Designing a minibinder against an Hsp20/alpha crystallin family protein

Our target is an Hsp20/alpha crystallin family protein from Thiohalomonas denitrificans, possibly a single domain of it.

Target sequence: MARHKEQFWLTRRMRVSAERRIQPLRWRPPTDIYRTGYGWMVKFELAGVEEEAVQVLLQGHWLRLSGSRVDLECSKGAEPHTLEITYSHFERTVELPIEAEGARLETEYRCGMFLVHIIEEGTTS

Starting binder, 67 residues: MPYERFRTERYDVLARLDRNSRGEPVYVVLAFLRDAGRPTVFFQNVRAPRIDDAVAAAVASADRALQ

A model of the two together, with the target as the first chain:
């Protein structure tokens, strides 16, 4: 009897929690900007984001990073209890105090940090 | 892997096969918007079965970002 009630309650909670997982439409990752020997490196805190979910736009002096973070735990059969982590769309725009025309982009993802290397023409890489 | 070049309606595209941080194959795609008032390039890692699919997906994503 108690086991049956707990099973029903957990199943009902999972459905309600899935419906109540309305997250803010956007969140804004913390970001560091470094001047380097090759140009610039911009580091975004993106723990839990698949690197394939990230789009980088470089336009003039502006760098914009956008994408989405997906909570996969419900698809693995986990039942939500307390949810604090923000999911869904993220976007961060920073201004780089340079003329980045002709710059090459390279990215790196490690330890939950997404790094954008902006390599200026004529520098050593 | 060297970049392969593609030309779409709005973009000049560079794409190459690479590996993500887990060692899985992905395509690195850069889409350069033509006739932009200032230099405009989109970058995305794309998991796709073929390079043409990766280019199409990245271009669609770039178009959405311009809206």
């Amino acid at each position: 009897m108690a086991r049956h009630k707990e099973q029903f309650w957990l199943t009902r909670r999972m459905r309600v929690s899935a419906e109540r997982r309305i997250q803010p439409l956007r969140w804004r990752p913390p970001t560091d900007i470094y001047r380097t020997g090759y140009g610039w490196m911009v580091k975004f805190e993106l723990a839990g984001v698949e690197e394939e979910a990230v789009q980088v736009l470089l336009q003039g002096h502006w760098l914009r990073l956008s994408g989405s973070r997906v909570d996969l735990e419900c698809s693995k059969g986990a039942e939500p209890h307390t949810l604090e982590i923000t999911y869904s769309h993220f976007e961060r725009t920073v201004e780089l105090p340079i003329e980045a025309e002709g710059a090459r982009l390279e990215t790196e993802y490690r330890c939950g940090m997404f790094l954008v290397h902006i390599i200026e023409e004529g520098t050593t890489s | 892997m060297p970049y392969e070049r593609f030309r779409t309606e709005r973009y000049d595209v560079l794409a190459r096969l690479d590996r993500n941080s887990r060692g899985e194959p992905v395509y690195v795609v850069l889409a350069f918007l033509r006739d932009a008032g200032r230099p405009t390039v989109f970058f995305q890692n794309v998991r796709a079965p073929r390079i043409d699919d990766a280019v199409a997906a990245a271009v669609a994503s770039a178009d959405r970002a311009l809206q």

The site centres on a target strand running from Gln55 to Gln59, with the acidic Glu51 and Glu52 at one end and Leu105, Thr107 and Tyr109 alongside. The binder lays its fourth strand against it, pairing backbone to backbone, while the turn around binder Asn20 and Ser21 meets the glutamates. All the structures and binding outcomes we discuss are computed, and none comes from an experiment. Each candidate is built on the current lead and compared with it, beginning with the starting binder.

1. The first mutation, N20D, is predicted to be strongly deleterious. Binder Asn20, on the second strand, rests against target Glu51 and hydrogen-bonds to Glu52. With aspartate, no reliable binding arrangement emerges. The likely reason is that we have traded an amide donor for a negative charge, right beside two carboxylates.

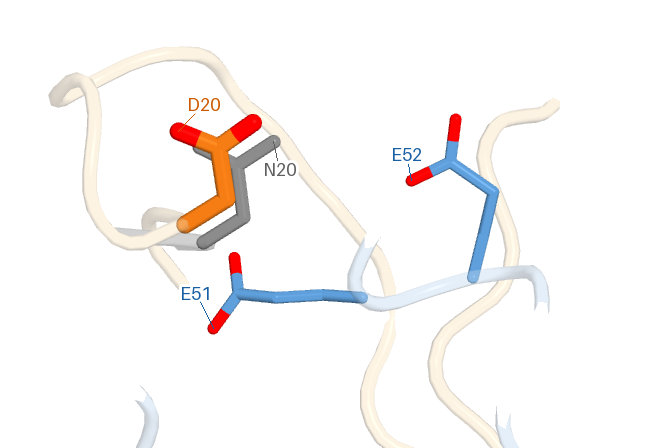
N20D beside target Glu51 and Glu52, with the old side chain in gray, the new one in orange and the target's residues in blue. Throughout, dashed lines are the polar contacts of just the one model drawn; a bond that most other predictions lack is treated as absent in the text.

2. R47H ranks about level with the current lead. Binder Arg47, in a loop, forms a salt bridge with target Glu52, and histidine instead hydrogen-bonds to that glutamate and lies against it. Elsewhere, binder Thr40 and Ser61 lose hydrogen bonds while Gln44 and Leu66 gain packing. The salt bridge seems replaceable, and we keep the starting binder.

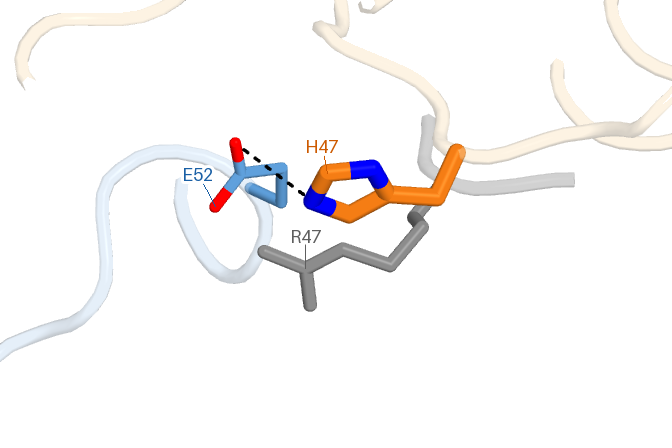
R47H with target Glu52.

3. With A65T, the prediction is neutral. Ala65, on the binder's helix, hydrogen-bonds through its backbone to target Arg64. Threonine, which brings a hydroxyl, bonds to target Gln55 instead. One polar contact apparently stands in for another, and the mutation is not kept.

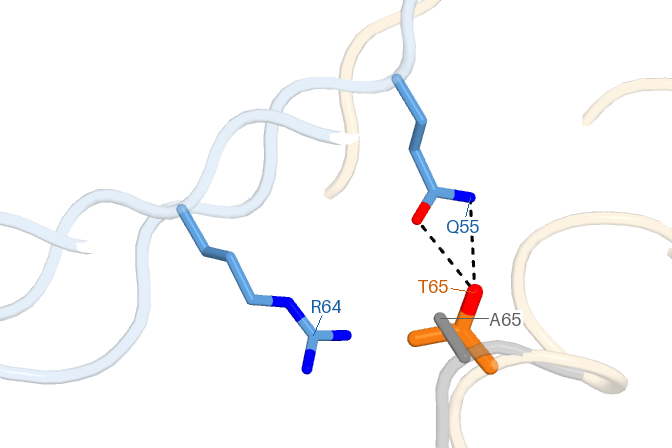
A65T with target Gln55 and Arg64.

4. F42V and N45Q together make little difference in silico. Both lie on the binder's fourth strand. Phe42 covers target Gln55 and Leu57, whereas the smaller valine reaches only Gln55, and binder Leu66 now meets Leu57. At position 45, contact moves from target Glu52 to Glu51, with a new hydrogen bond, while binder Arg22 loses its salt bridge to target Glu50. Gains and losses may cancel, and the current lead stands.

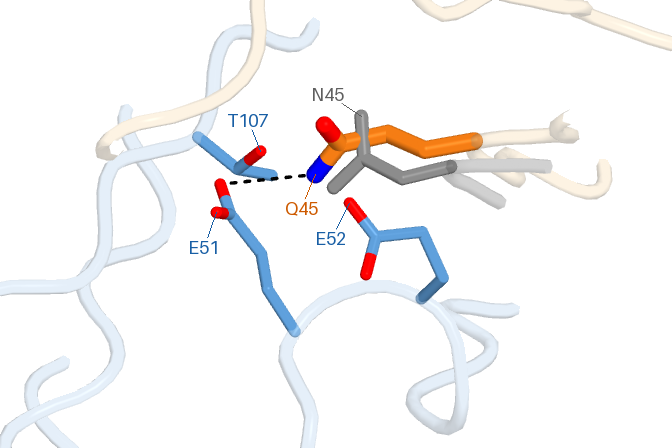
N45Q with target Glu51, Glu52 and Thr107.

5. S21D is expected to hurt badly. Ser21, in the binder's turn, hydrogen-bonds to target Glu51 through both backbone and side chain, and sits against Tyr109. The aspartate candidate cannot be placed on the target with confidence. A small hydroxyl suits a glutamate partner, whereas a carboxylate probably repels it.

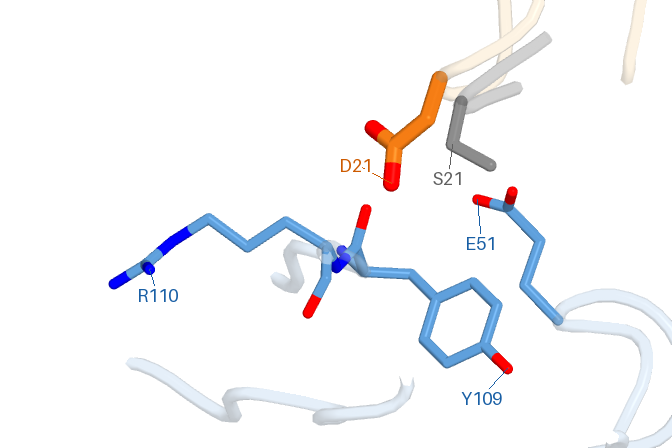
S21D laid onto the earlier design's pose, with target Glu51, Tyr109 and Arg110.

6. F42G ranks far worse. Glycine removes the side chain that lies over target Gln55 and Leu57, and the position of the binder becomes uncertain. Since valine was tolerated in candidate 4, losing the ring is unlikely to be the whole explanation. Glycine is flexible and a poor strand former, so it may loosen the strand that pairs with the target.

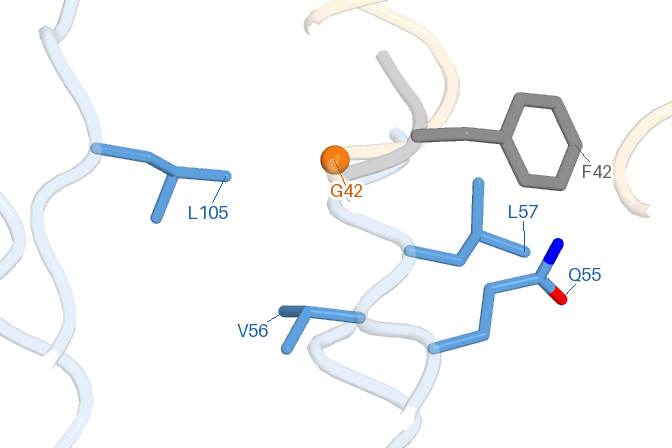
F42G laid onto the earlier design's pose, with target Gln55, Val56, Leu57 and Leu105.

7. F43W is predicted to be neutral. Binder Phe43 pairs its backbone with target Val56 and sets its ring against Val56, Leu105 and Thr107. Tryptophan preserves the pairing but exchanges Leu105 for Phe114. This largely hydrophobic patch seems to accept a larger ring without rewarding it, so phenylalanine stays.

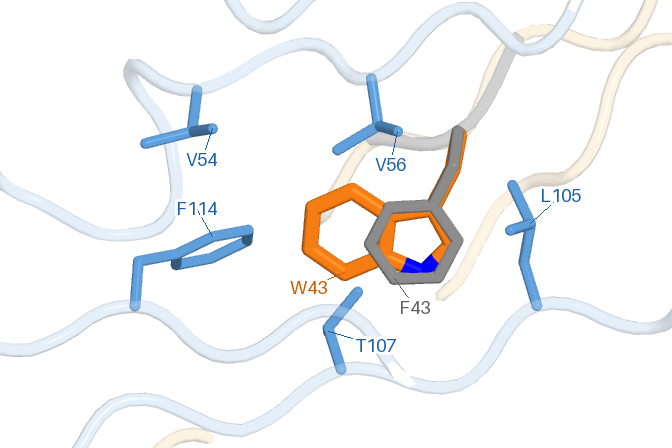
F43W with target Val54, Val56, Leu105, Thr107 and Phe114.

8. N20Q underperforms by a wide margin in silico. The binder's contacts from Asn20 to target Glu51 and Glu52 give way to a complex with no dependable geometry. Glutamine is uncharged and carries the same amide, just one methylene farther out. Charge alone therefore cannot explain this position's sensitivity, and I infer that the placement of the amide matters too.

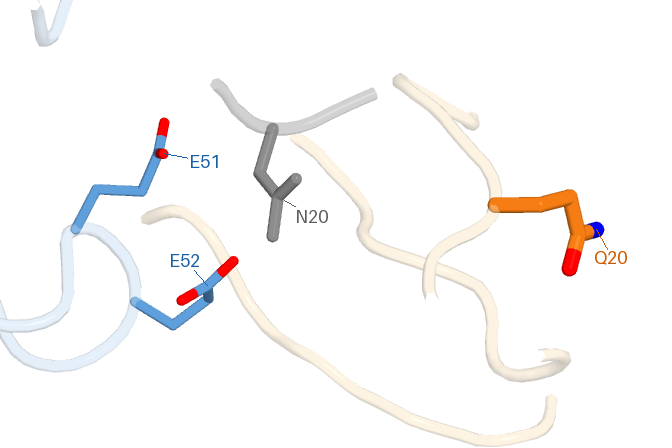
N20Q laid onto the earlier design's pose, with target Glu51 and Glu52.

9. F42S leaves the ranking essentially unchanged. Serine gives up the ring's packing on target Gln55 and Leu57 and hydrogen-bonds to Gln55, while binder Leu66 again settles on Leu57. We do not adopt it, but notice the contrast with glycine. Even a small polar side chain will do, which supports the idea that position 42 mainly has to maintain the strand.

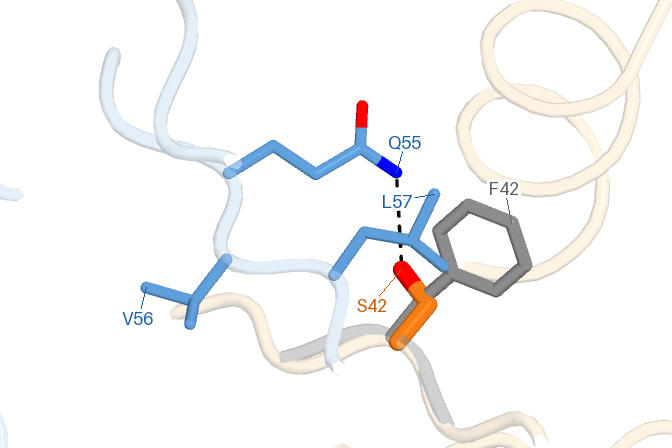
F42S with target Gln55, Val56 and Leu57.

10. V41I is expected to help, and it gives us a new current lead. Binder Val41 pairs its backbone with target Leu58 and packs against that leucine, and isoleucine does the same. Nearby, binder Gln44 gains a hydrogen bond to the backbone of target Glu52, while Thr40 and Ser61 lose theirs. Isoleucine retains the beta branching that strands favor, and its extra carbon plausibly fills the hydrophobic space better.

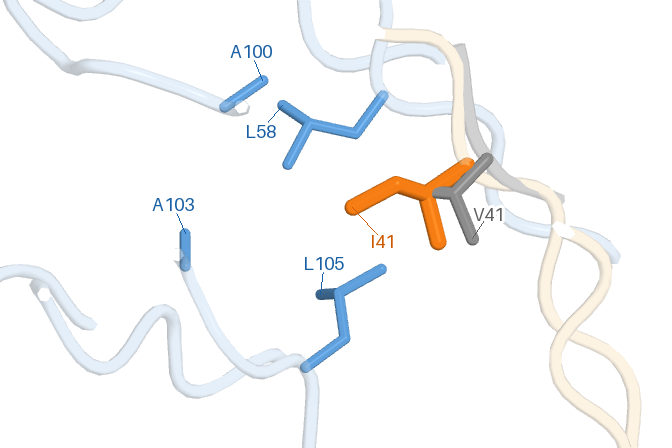
V41I with target Leu58, Ala100, Ala103 and Leu105.

11. The pair N20W and Q44M ranks far below the current lead. Binder Asn20 had bonded to target Glu52, but tryptophan makes no lasting contact. Methionine at 44 still touches target Gln55, yet cannot reproduce glutamine's hydrogen bond to the Glu52 backbone. Binder Ser21 also releases target Glu51, and a new salt bridge from binder Arg19 to Glu51 evidently does not compensate. The polar network appears disrupted, though we cannot divide the blame between the mutations.

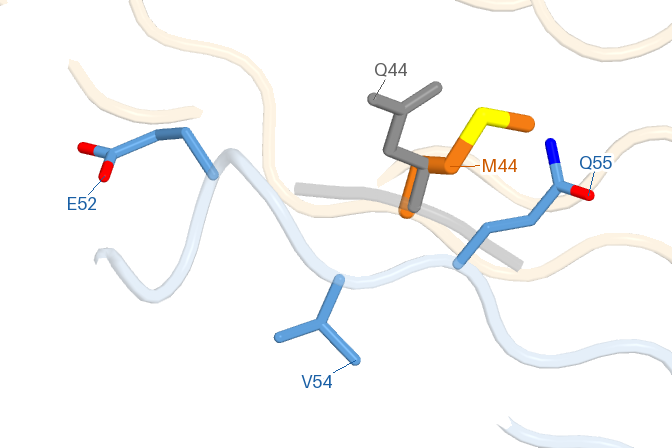
Q44M with target Glu52, Val54 and Gln55.

12. F43L outperforms the current lead in silico and takes its place, carrying Ile41 along. Leucine keeps the backbone pairing with target Val56 and touches Val56, Leu105 and Thr107, just as phenylalanine does. The contacts alone do not explain the gain. Since tryptophan brought nothing, a compact aliphatic side chain may simply fit this patch more comfortably than a ring.

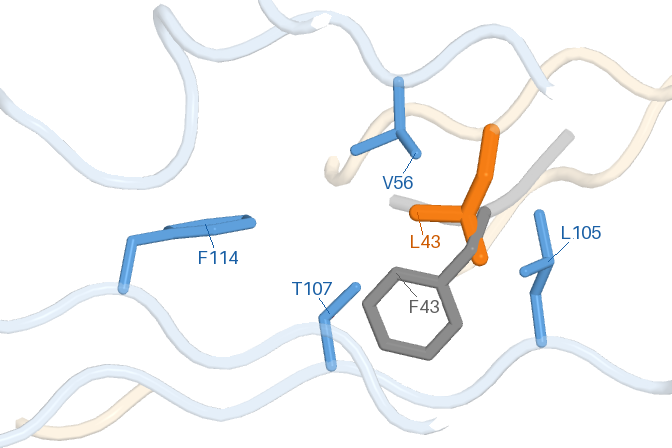
F43L with target Val56, Leu105, Thr107 and Phe114.

13. I41L is predicted to be deleterious. In the current lead, binder Ile41 pairs with the backbone of target Leu58 and packs against Leu105, and leucine retains both interactions. Binder Arg38 loses touch with target Gly60, while Thr40 regains its bond to Gln59. The two side chains are isomers, so shape is the likely cause: leucine lacks the beta branch. We keep isoleucine.

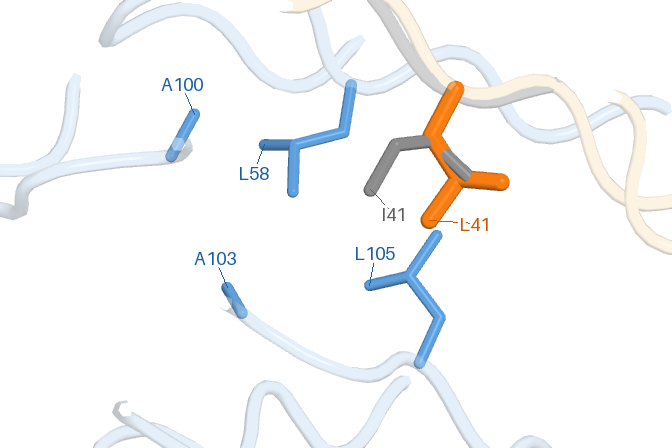
I41L with target Leu58, Ala100, Ala103 and Leu105.

14. N20S is expected to hurt substantially. Where binder Asn20 packs against target Glu51 and bonds to Glu52, the shorter serine only grazes them. Binder Arg22 and Gln44 also lose their hold on Glu52, although some contacts form elsewhere. Serine can donate a hydrogen bond but probably lacks the reach, which again suggests a need for asparagine's particular geometry.

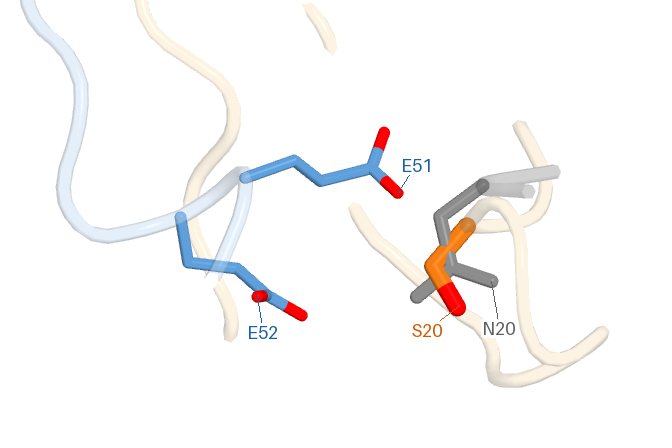
N20S with target Glu51 and Glu52.

15. L14E with R38V is predicted to be beneficial, and both mutations enter the current lead. Leu14, on the binder's second strand, has no stable contact with the target, whereas glutamate forms a salt bridge with target Arg104. In the loop before the fourth strand, valine lies against target Gln59 and Gly60 as Arg38 did. The new charge pair is an appealing explanation, but neither mutation is tested alone, so the credit belongs to them jointly.

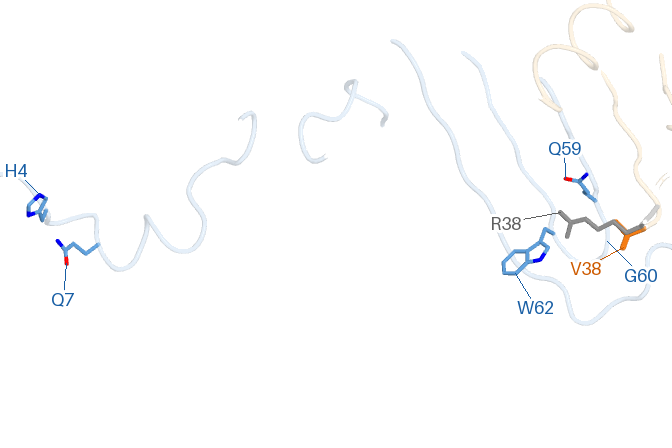
R38V with target His4, Gln7, Gln59, Gly60 and Trp62.

16. Combining P39Y and A65D ranks much worse. Binder Pro39, in that same loop, makes a backbone hydrogen bond with target Gly60 and nestles against Ala100 and Glu101, while Ala65 bonds through its backbone to target Arg64. The candidate has no convincing bound arrangement. Tyrosine could crowd the loop and remove proline's rigidity, or aspartate could disturb the helix, and we cannot tell which matters.

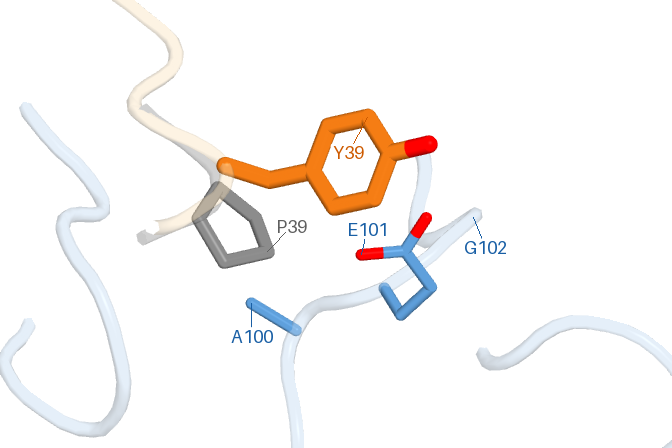
P39Y laid onto the earlier design's pose, with target Ala100, Glu101 and Gly102.

The best design overall is candidate 15, which carries L14E, R38V, V41I and F43L. It ranks far better than the starting binder, and its interface is predicted with confidence.

Final sequence: MPYERFRTERYDVEARLDRNSRGEPVYVVLAFLRDAGVPTIFLQNVRAPRIDDAVAAAVASADRALQ

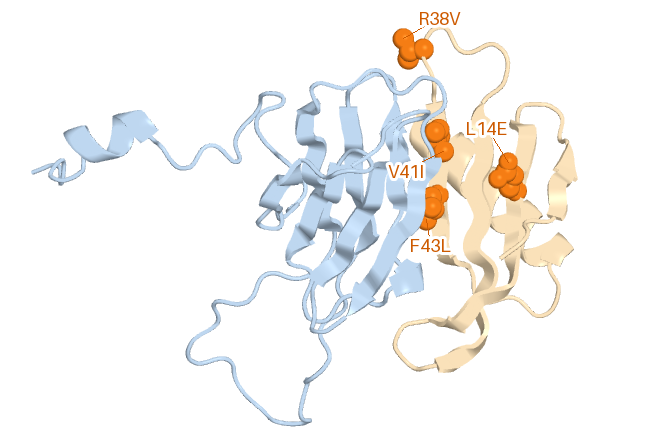
The whole final complex, with the target in pale blue, the binder in pale orange and the side chains that differ from the start as orange spheres.

So what does this target want? The predictions favor a binder strand that pairs with target Val56 and Leu58 and presents well-fitted aliphatic side chains toward those residues and Leu105. That means isoleucine at binder position 41, ahead of valine or leucine, and leucine at 43, ahead of either aromatic residue tried. Position 42, between them, accepts large or small side chains, but glycine is best avoided.

At target Glu51 and Glu52, the predictions favor precisely placed, uncharged hydrogen-bond donors: binder Asn20 and Ser21. Every candidate that replaces either ranks far worse, so avoid negative charge at both and any change of length at 20. Around the edges, they favor Glu14, facing target Arg104, together with Val38. Binder positions 47 and 65 tolerate histidine and threonine respectively, while Pro39 and Gln44 are prudent to keep, although each is only ever changed alongside another residue.